Researcher: The target is a Burkholderiaceae protein containing a type IV Mrr restriction endonuclease domain. What is the site like?

Modeller: It is largely helical and hydrophobic, with acidic residues alongside and some strand surface. All structures and binding effects here are predictions, not laboratory findings.

Researcher: The target sequence is: MANNESKKARQYEIVAAELLNRFCSDLGLARVEGKQNVTGLRSGTDWEIDAKGVAEDGVAFMVIECKRHTTSNLPQAIVASLAYSIQDTGADGGFIVSPLDLQSGAKKVAAASNIVHVQLRADSTPLEFEMKFLDRLFVGFHDVANLSISESLSITDHVPFWFKPVSIFGLSCITMPAAVHIC

The starting minibinder is: SRRARSGSFVERMFANPEARISRIFARMSDDELEELRALYRARYRSQGASEEEIRAFMDFLLSRYRQAQRAAQ

Predicted complex (target, then binder):
Amino acid sequence: MANNESKKARQYEIVAAELLNRFCSDLGLARVEGKQNVTGLRSGTDWEIDAKGVAEDGVAFMVIECKRHTTSNLPQAIVASLAYSIQDTGADGGFIVSPLDLQSGAKKVAAASNIVHVQLRADSTPLEFEMKFLDRLFVGFHDVANLSISESLSITDHVPFWFKPVSIFGLSCITMPAAVHIC
Amino acid sequence: SRRARSGSFVERMFANPEARISRIFARMSDDELEELRALYRARYRSQGASEEEIRAFMDFLLSRYRQAQRAAQ
Repeated sequence: MANNESKKARQYEIVAAELLNRFCSDLGLARVEGKQNVTGLRSGTDWEIDAKGVAEDGVAFMVIECKRHTTSNLPQAIVASLAYSIQDTGADGGFIVSPLDLQSGAKKVAAASNIVHVQLRADSTPLEFEMKFLDRLFVGFHDVANLSISESLSITDHVPFWFKPVSIFGLSCITMPAAVHIC
Repeated sequence: SRRARSGSFVERMFANPEARISRIFARMSDDELEELRALYRARYRSQGASEEEIRAFMDFLLSRYRQAQRAAQ
């Protein structure tokens, strides 16, 4: 019972590390290395991190933690533990990977601590991971494009739907301009 | 303060989204793009988007892909 859950958690870690490594250049990383120990510069303790993202400059790195929690959103204490390990090891930031969302307090800690949450289902494919990354880029693209289009298209009534981003949690859709519907 | 406020990791990761999108599409195969389009189609259908809205987004993805592929040649 506990051994089976440990196997699922380890498999999740391996899949997450491989996905992050496959797309590491999209994340500004040169590579993602697997599970390893990193010594805390402040505490002197060893941290077993689930993966390590090595930056393109070869010096900076990111701590990657995978938490296969399938029944509840990830709590603040888990993100706070990652936040301390980032400070302790001298990392530039981190990723926390989980199948479900972060609790609201956990989101605040992540934002304050240079932690990116990656929501990845236990059965996600590599392309489904890329889709999550693209979703965030499309929102950023819409913000920049909407500003430019608004300034230059003050005369026109029509704006393509990808220039009207809708950032509603749980709906995860982009409103089309011709039919301003929020899913 | 040791806070990474200016030029934070998160800000750098998502800076210049148009260029990031283009790089991602430039390395995709045709089969990967079609699978990606199928994933988005299924998501928007489950969320109740109209077929016209879905088609417009599918065409947007294909257009960006082709543009990125051409630029990479």

Each variant is compared with the incumbent, the best design so far. What about Y40N with E53M? Binder Tyr40 contacts target Met131 and Phe138 and hydrogen-bonds to Asp135, while Glu53 grazes target Phe161.

Modeller: The pair is predicted to be very damaging, leaving no reliable pose. Asparagine probably cannot match tyrosine's reach or surface, though neither replacement is seen alone.

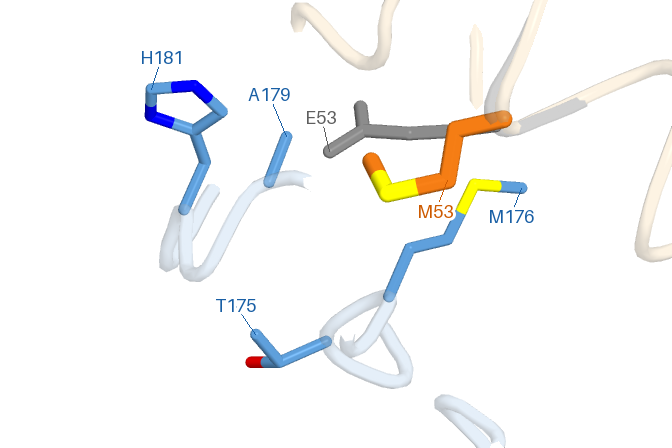
E53M, overlaid on the incumbent's pose near target Thr175, Met176 and His181, with the old side chain gray, the new orange and target residues blue. In every panel, a dashed line is a polar contact in that particular model; the text follows the consensus of the predictions, so the two can differ.

Researcher: And F14L with L36Y? Binder Phe14 rests against target Arg136 and Leu137, and Leu36 against target Leu127, Met131 and Leu134.

Modeller: This variant is predicted to bind far worse, with no dependable placement. Tyrosine may crowd a leucine-sized space, while Leu14 offers less surface.

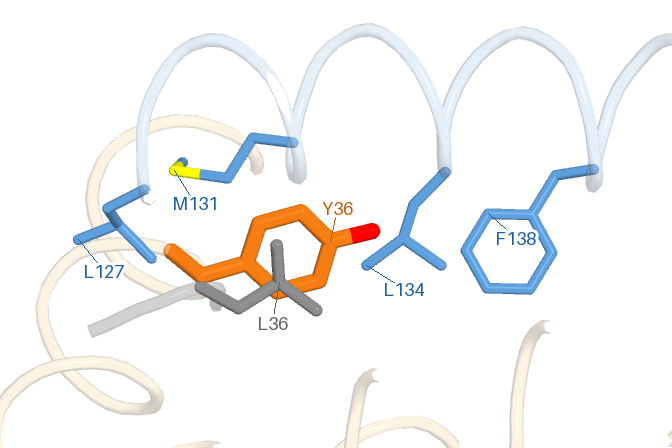
L36Y beside target Leu127, Met131 and Leu134.

Researcher: What do R27S and M28W do? Binder Arg27 forms salt bridges with target Asp26 and Glu130, and Met28 brushes target Leu127, Glu130 and Leu134.

Modeller: The modelled interaction gets weaker. The pose moves, and Trp28 lies against Leu127 and Glu130, but Ser27 makes no lasting contact. The added packing may not repay the lost charge pairing.

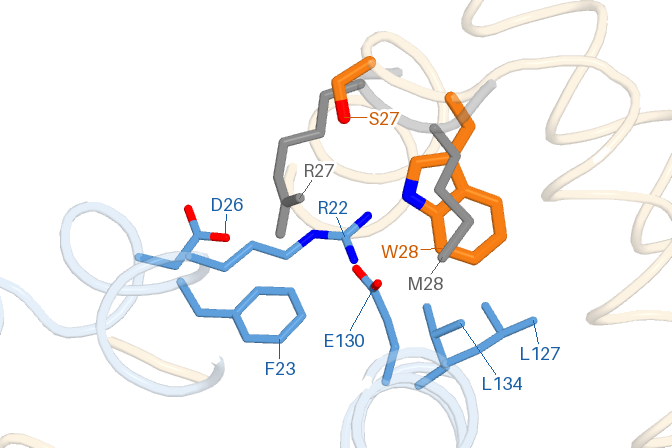
R27S and M28W near target Asp26, Leu127 and Glu130.

Researcher: How about E18Y and I21N? Binder Glu18 leans on target Phe141, and Ile21 on target Leu137, Phe138 and Phe141.

Modeller: Together they are computed to be strongly unfavorable, and the pose becomes uncertain. A polar amide at 21 likely suits those hydrophobic neighbours poorly.

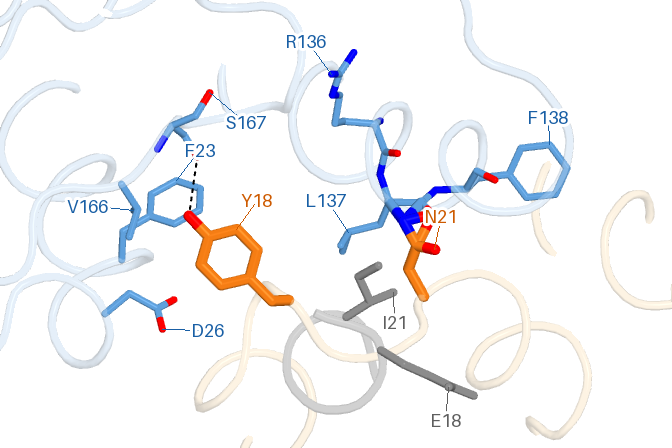
E18Y and I21N near target Arg136, Leu137 and Phe138.

Researcher: And E18D with I24Y? Glu18 has that Phe141 contact, while binder Ile24 meets target Asp26, Glu130 and Leu134.

Modeller: The prediction is for much worse binding, with no convincing arrangement. Tyrosine may be too bulky between the helices, and aspartate is shorter and favors helix less than glutamate.

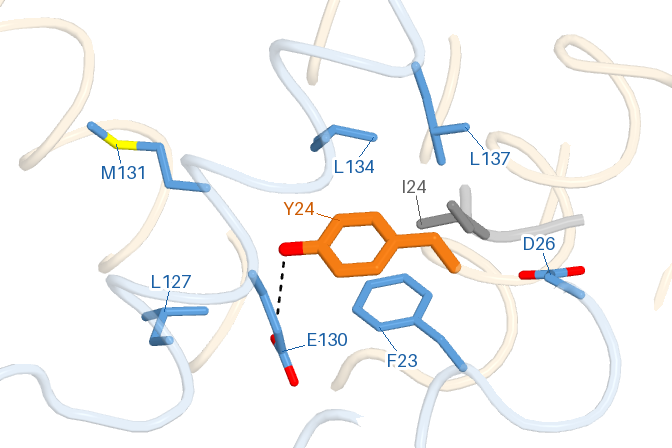
I24Y among target Asp26, Glu130 and Leu134.

Researcher: What of P17V with E53Y? Binder Pro17 sits against target Leu137, Gly140 and Phe141, and Glu53 skims Phe161.

Modeller: These are predicted to be very harmful, and no trustworthy complex emerges. Proline may both start the binder's second helix and fit closely by Gly140, although Tyr53 could also be responsible.

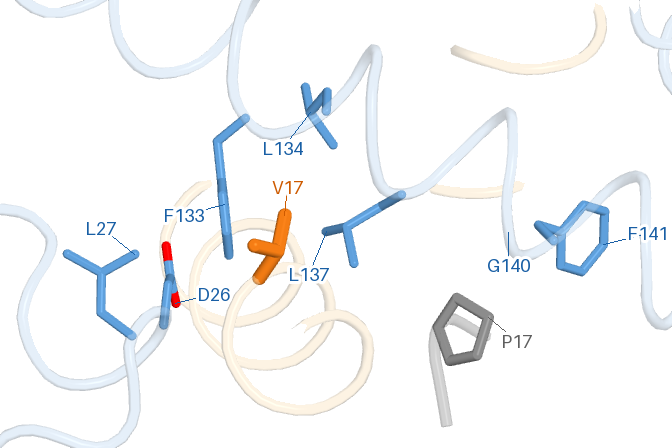
P17V, overlaid on the incumbent's pose by target Leu137, Gly140 and Phe141.

Researcher: Take I24E and F57Y. Ile24 lies by target Asp26, Glu130 and Leu134, and binder Phe57 touches target Phe138.

Modeller: The result is computed to be highly unfavorable, without a settled pose. Glu24 would face acidic residues and Tyr57 could bury a hydroxyl. With the tyrosine variant, this suggests that position 24 prefers a compact hydrophobe.

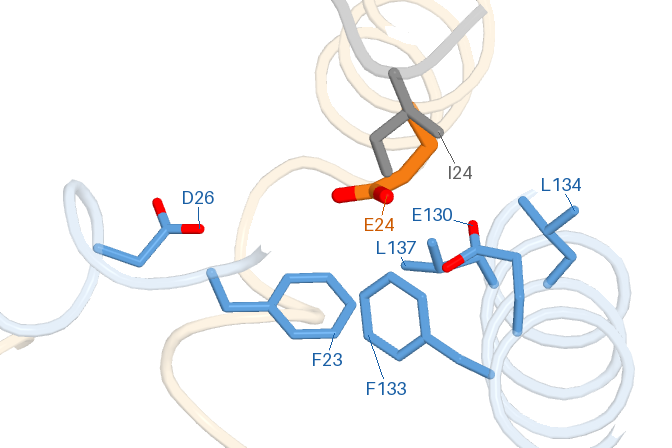
I24E near target Asp26, Glu130 and Leu134.

Researcher: And R27N with R43P? Arg27 pairs with target Asp26 and Glu130. Binder Arg43 touches target Met131 and pairs with Asp135, close to the like-charged Lys132.

Modeller: Both together are predicted to be severely damaging, and the binder's position is unresolved. Neither new residue can form a salt bridge, and proline probably disrupts the third helix.

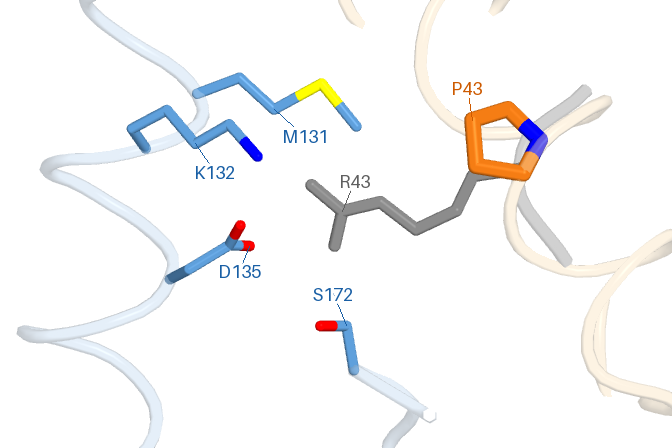
R43P, overlaid on the incumbent's pose near target Met131, Lys132 and Asp135.

Researcher: What about R20K with R43K? Binder Arg20 touches target Leu137 and hydrogen-bonds to the backbone of Ser25 and Asp26. Arg43 sits by Met131, Lys132 and Asp135.

Modeller: The modelled interaction gets much stronger, making this the incumbent. Lys20 keeps only Leu137. Lys43 keeps the Asp135 salt bridge, without the Met131 contact or the close approach to Lys132. Reduced repulsion may help, but the contacts explain little, since Phe14 also loses Leu137 and Ile24 loses Asp26.

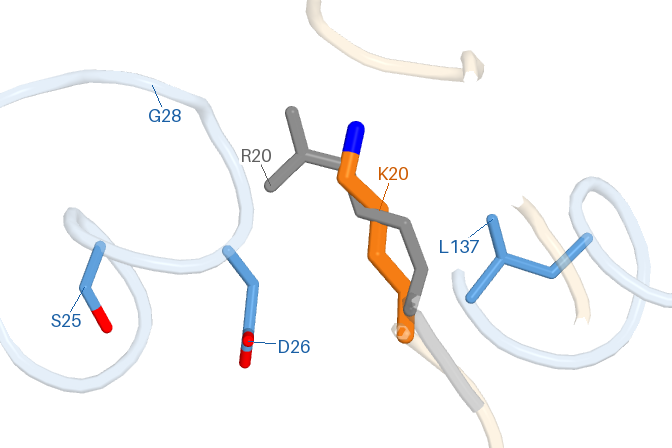
R20K beside target Ser25, Asp26 and Leu137.

Researcher: And R23K with S46A? Binder Arg23 forms a salt bridge with target Asp26, and Ser46 has no consistent target contact.

Modeller: They are predicted to be helpful and are carried forward. Lys23 only grazes Ser25 and Asp26, and Ala46 remains off the interface. Binder Phe14, Tyr40 and Lys43 gain contact with target Val116, Phe138 and Met131, respectively. Alanine may steady the third helix, though its contribution is not isolated.

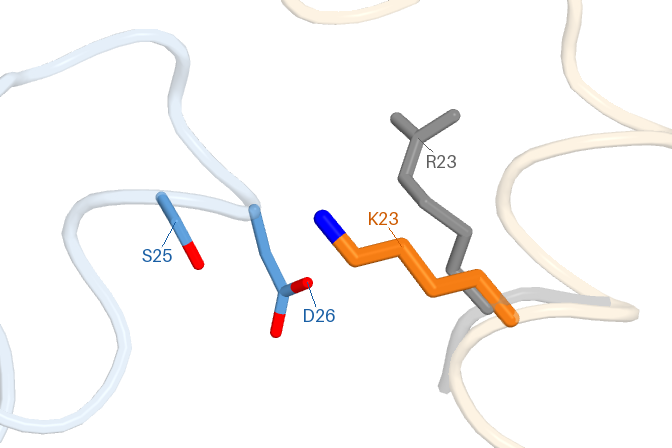
R23K beside target Ser25 and Asp26.

Researcher: How do R27D and A49M fare? Arg27 still pairs with target Asp26 and Glu130, while binder Ala49, in a loop, makes no stable contact.

Modeller: This variant is predicted to bind far worse. Neither new residue engages the target, the binder moves, and its Phe60 leaves target Phe141. Asp27 is probably repelled by the acids that arginine attracted.

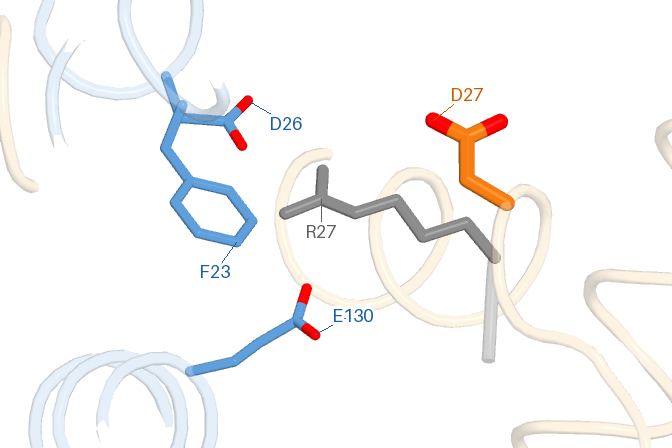
R27D near target Asp26 and Glu130.

Researcher: And K23R with E53N? Lys23 lightly touches target Ser25 and Asp26, and Glu53 now has no persistent contact.

Modeller: The combination is computed to be unfavorable. Arg23 regains the Asp26 salt bridge and Asn53 brushes Phe161, but the pose changes. Binder Leu39 and Lys43 lose target Met131, and Phe60 loses Phe141, which may outweigh the restored bridge.

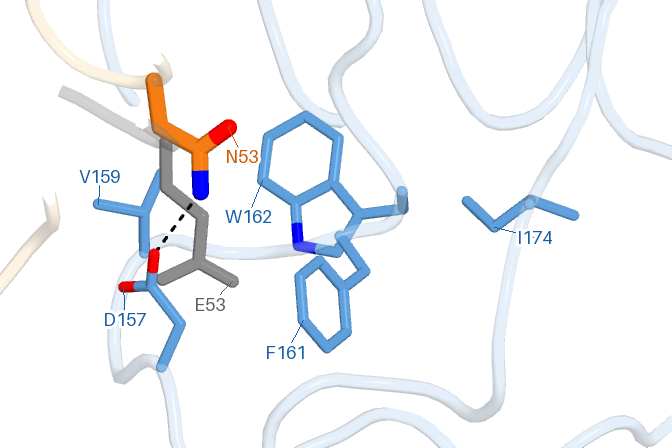
E53N near target Phe161 and Trp162.

Researcher: What about F9L with M28K? Binder Phe9 rests on target Met62, Asp92 and Phe95, and Met28 skims Leu127, Glu130 and Leu134.

Modeller: The pair is predicted to be advantageous and becomes the incumbent. In a shifted pose, Leu9 nestles among target Ala55, Ala60, Phe61, Met62 and Asp92, with a backbone hydrogen bond to Asp92. Lys28 forms a salt bridge with Glu130, and Val10 reaches Met62, although Tyr40 loses Phe138. Closer fit and charge pairing could each contribute.

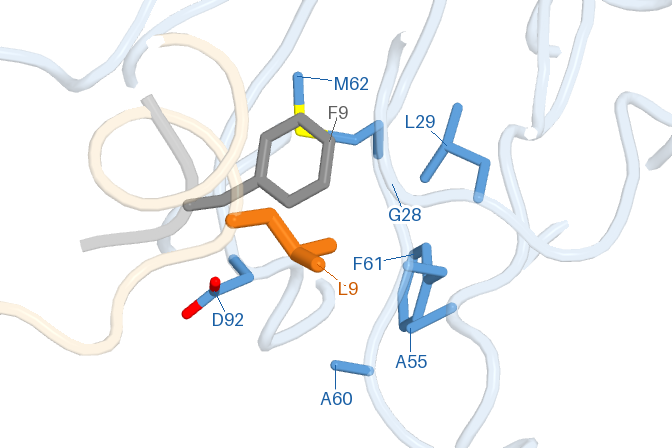
F9L among target Ala55, Ala60, Phe61, Met62 and Asp92.

Researcher: And K23A with L39P? In this incumbent, Lys23 pairs with target Asp26, and Leu39 lies on target Leu127 and Glu128.

Modeller: The modelled interaction gets much weaker. Ala23 loses contact and Pro39 touches Met131 instead. Binder Ile21 and Leu36 lose Leu134, and Arg27 loses its Glu130 bridge. Proline likely distorts the third helix, and the missing charge may add to the cost.

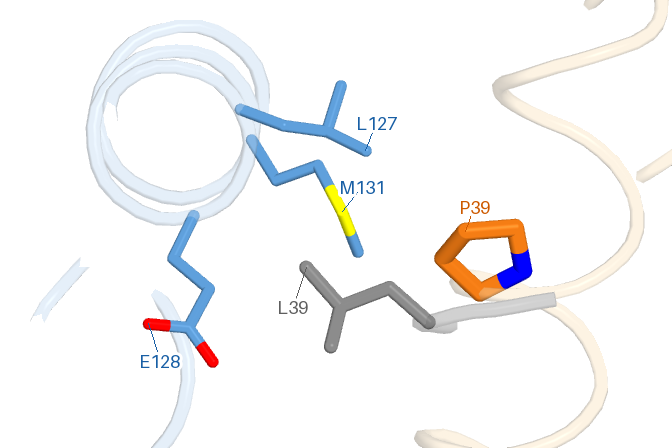
L39P beside target Leu127, Glu128 and Met131.

Researcher: How about L9A with A56G? Leu9 occupies the hollow by target Met62 and Asp92, and binder Ala56 touches target Trp162.

Modeller: These are predicted to be very harmful. Ala9 only grazes Met62 and Gly56 only grazes Trp162. Val10 loses Met62, though Lys23 gains a hydrogen bond to target Ser25. The smaller residues probably leave gaps, and glycine may loosen the fourth helix.

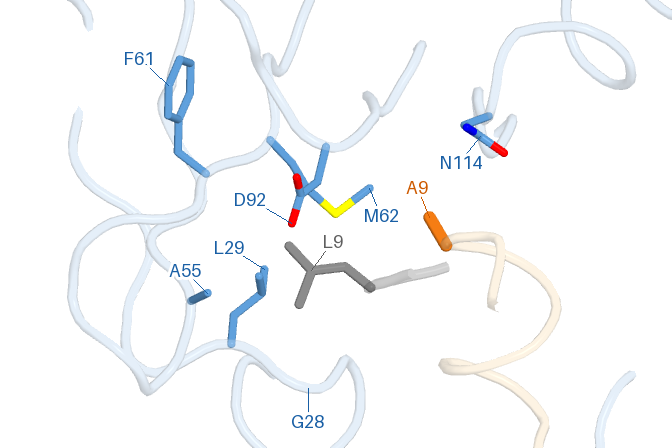
L9A near target Ala55, Phe61, Met62 and Asp92.

Researcher: Which design is best overall?

Modeller: The one carrying F9L, R20K, R23K, M28K, R43K and S46A. It has a confident modelled interface and is predicted to bind far better than the start.

Its sequence is: SRRARSGSLVERMFANPEAKISKIFARKSDDELEELRALYRAKYRAQGASEEEIRAFMDFLLSRYRQAQRAAQ

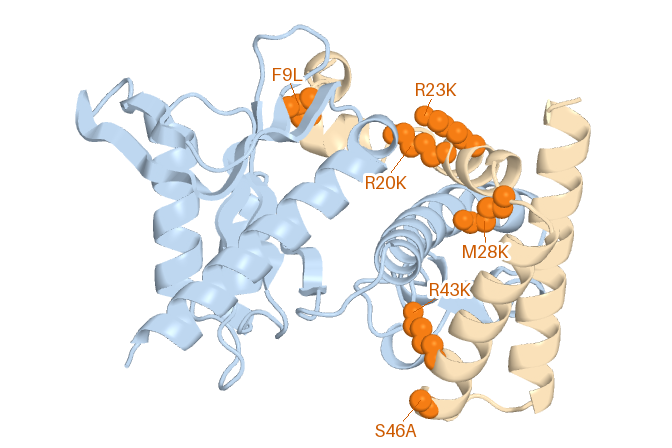
The final complex, with the target pale blue, the binder pale orange and side chains that differ from the start as orange spheres.

Researcher: What does this target want from a binder?

Modeller: Replacements came in pairs, so individual preferences are inferences. The predictions favor well-fitted hydrophobes: binder Pro17, Ile21, Ile24 and Leu36 along the target surface from Leu127 to Phe141, Phe57 and Phe60 against target Phe138 and Trp162, and Leu9 by target Met62. They favor Tyr40 and Lys43 facing target Asp135, and positive side chains at binder 23, 27 and 28 facing target Asp26 and Glu130. They disfavor acids at 24 or 27, tyrosine at 24 or 36, asparagine at 21 or 40, very small residues at 9 and 56, and proline within the third helix.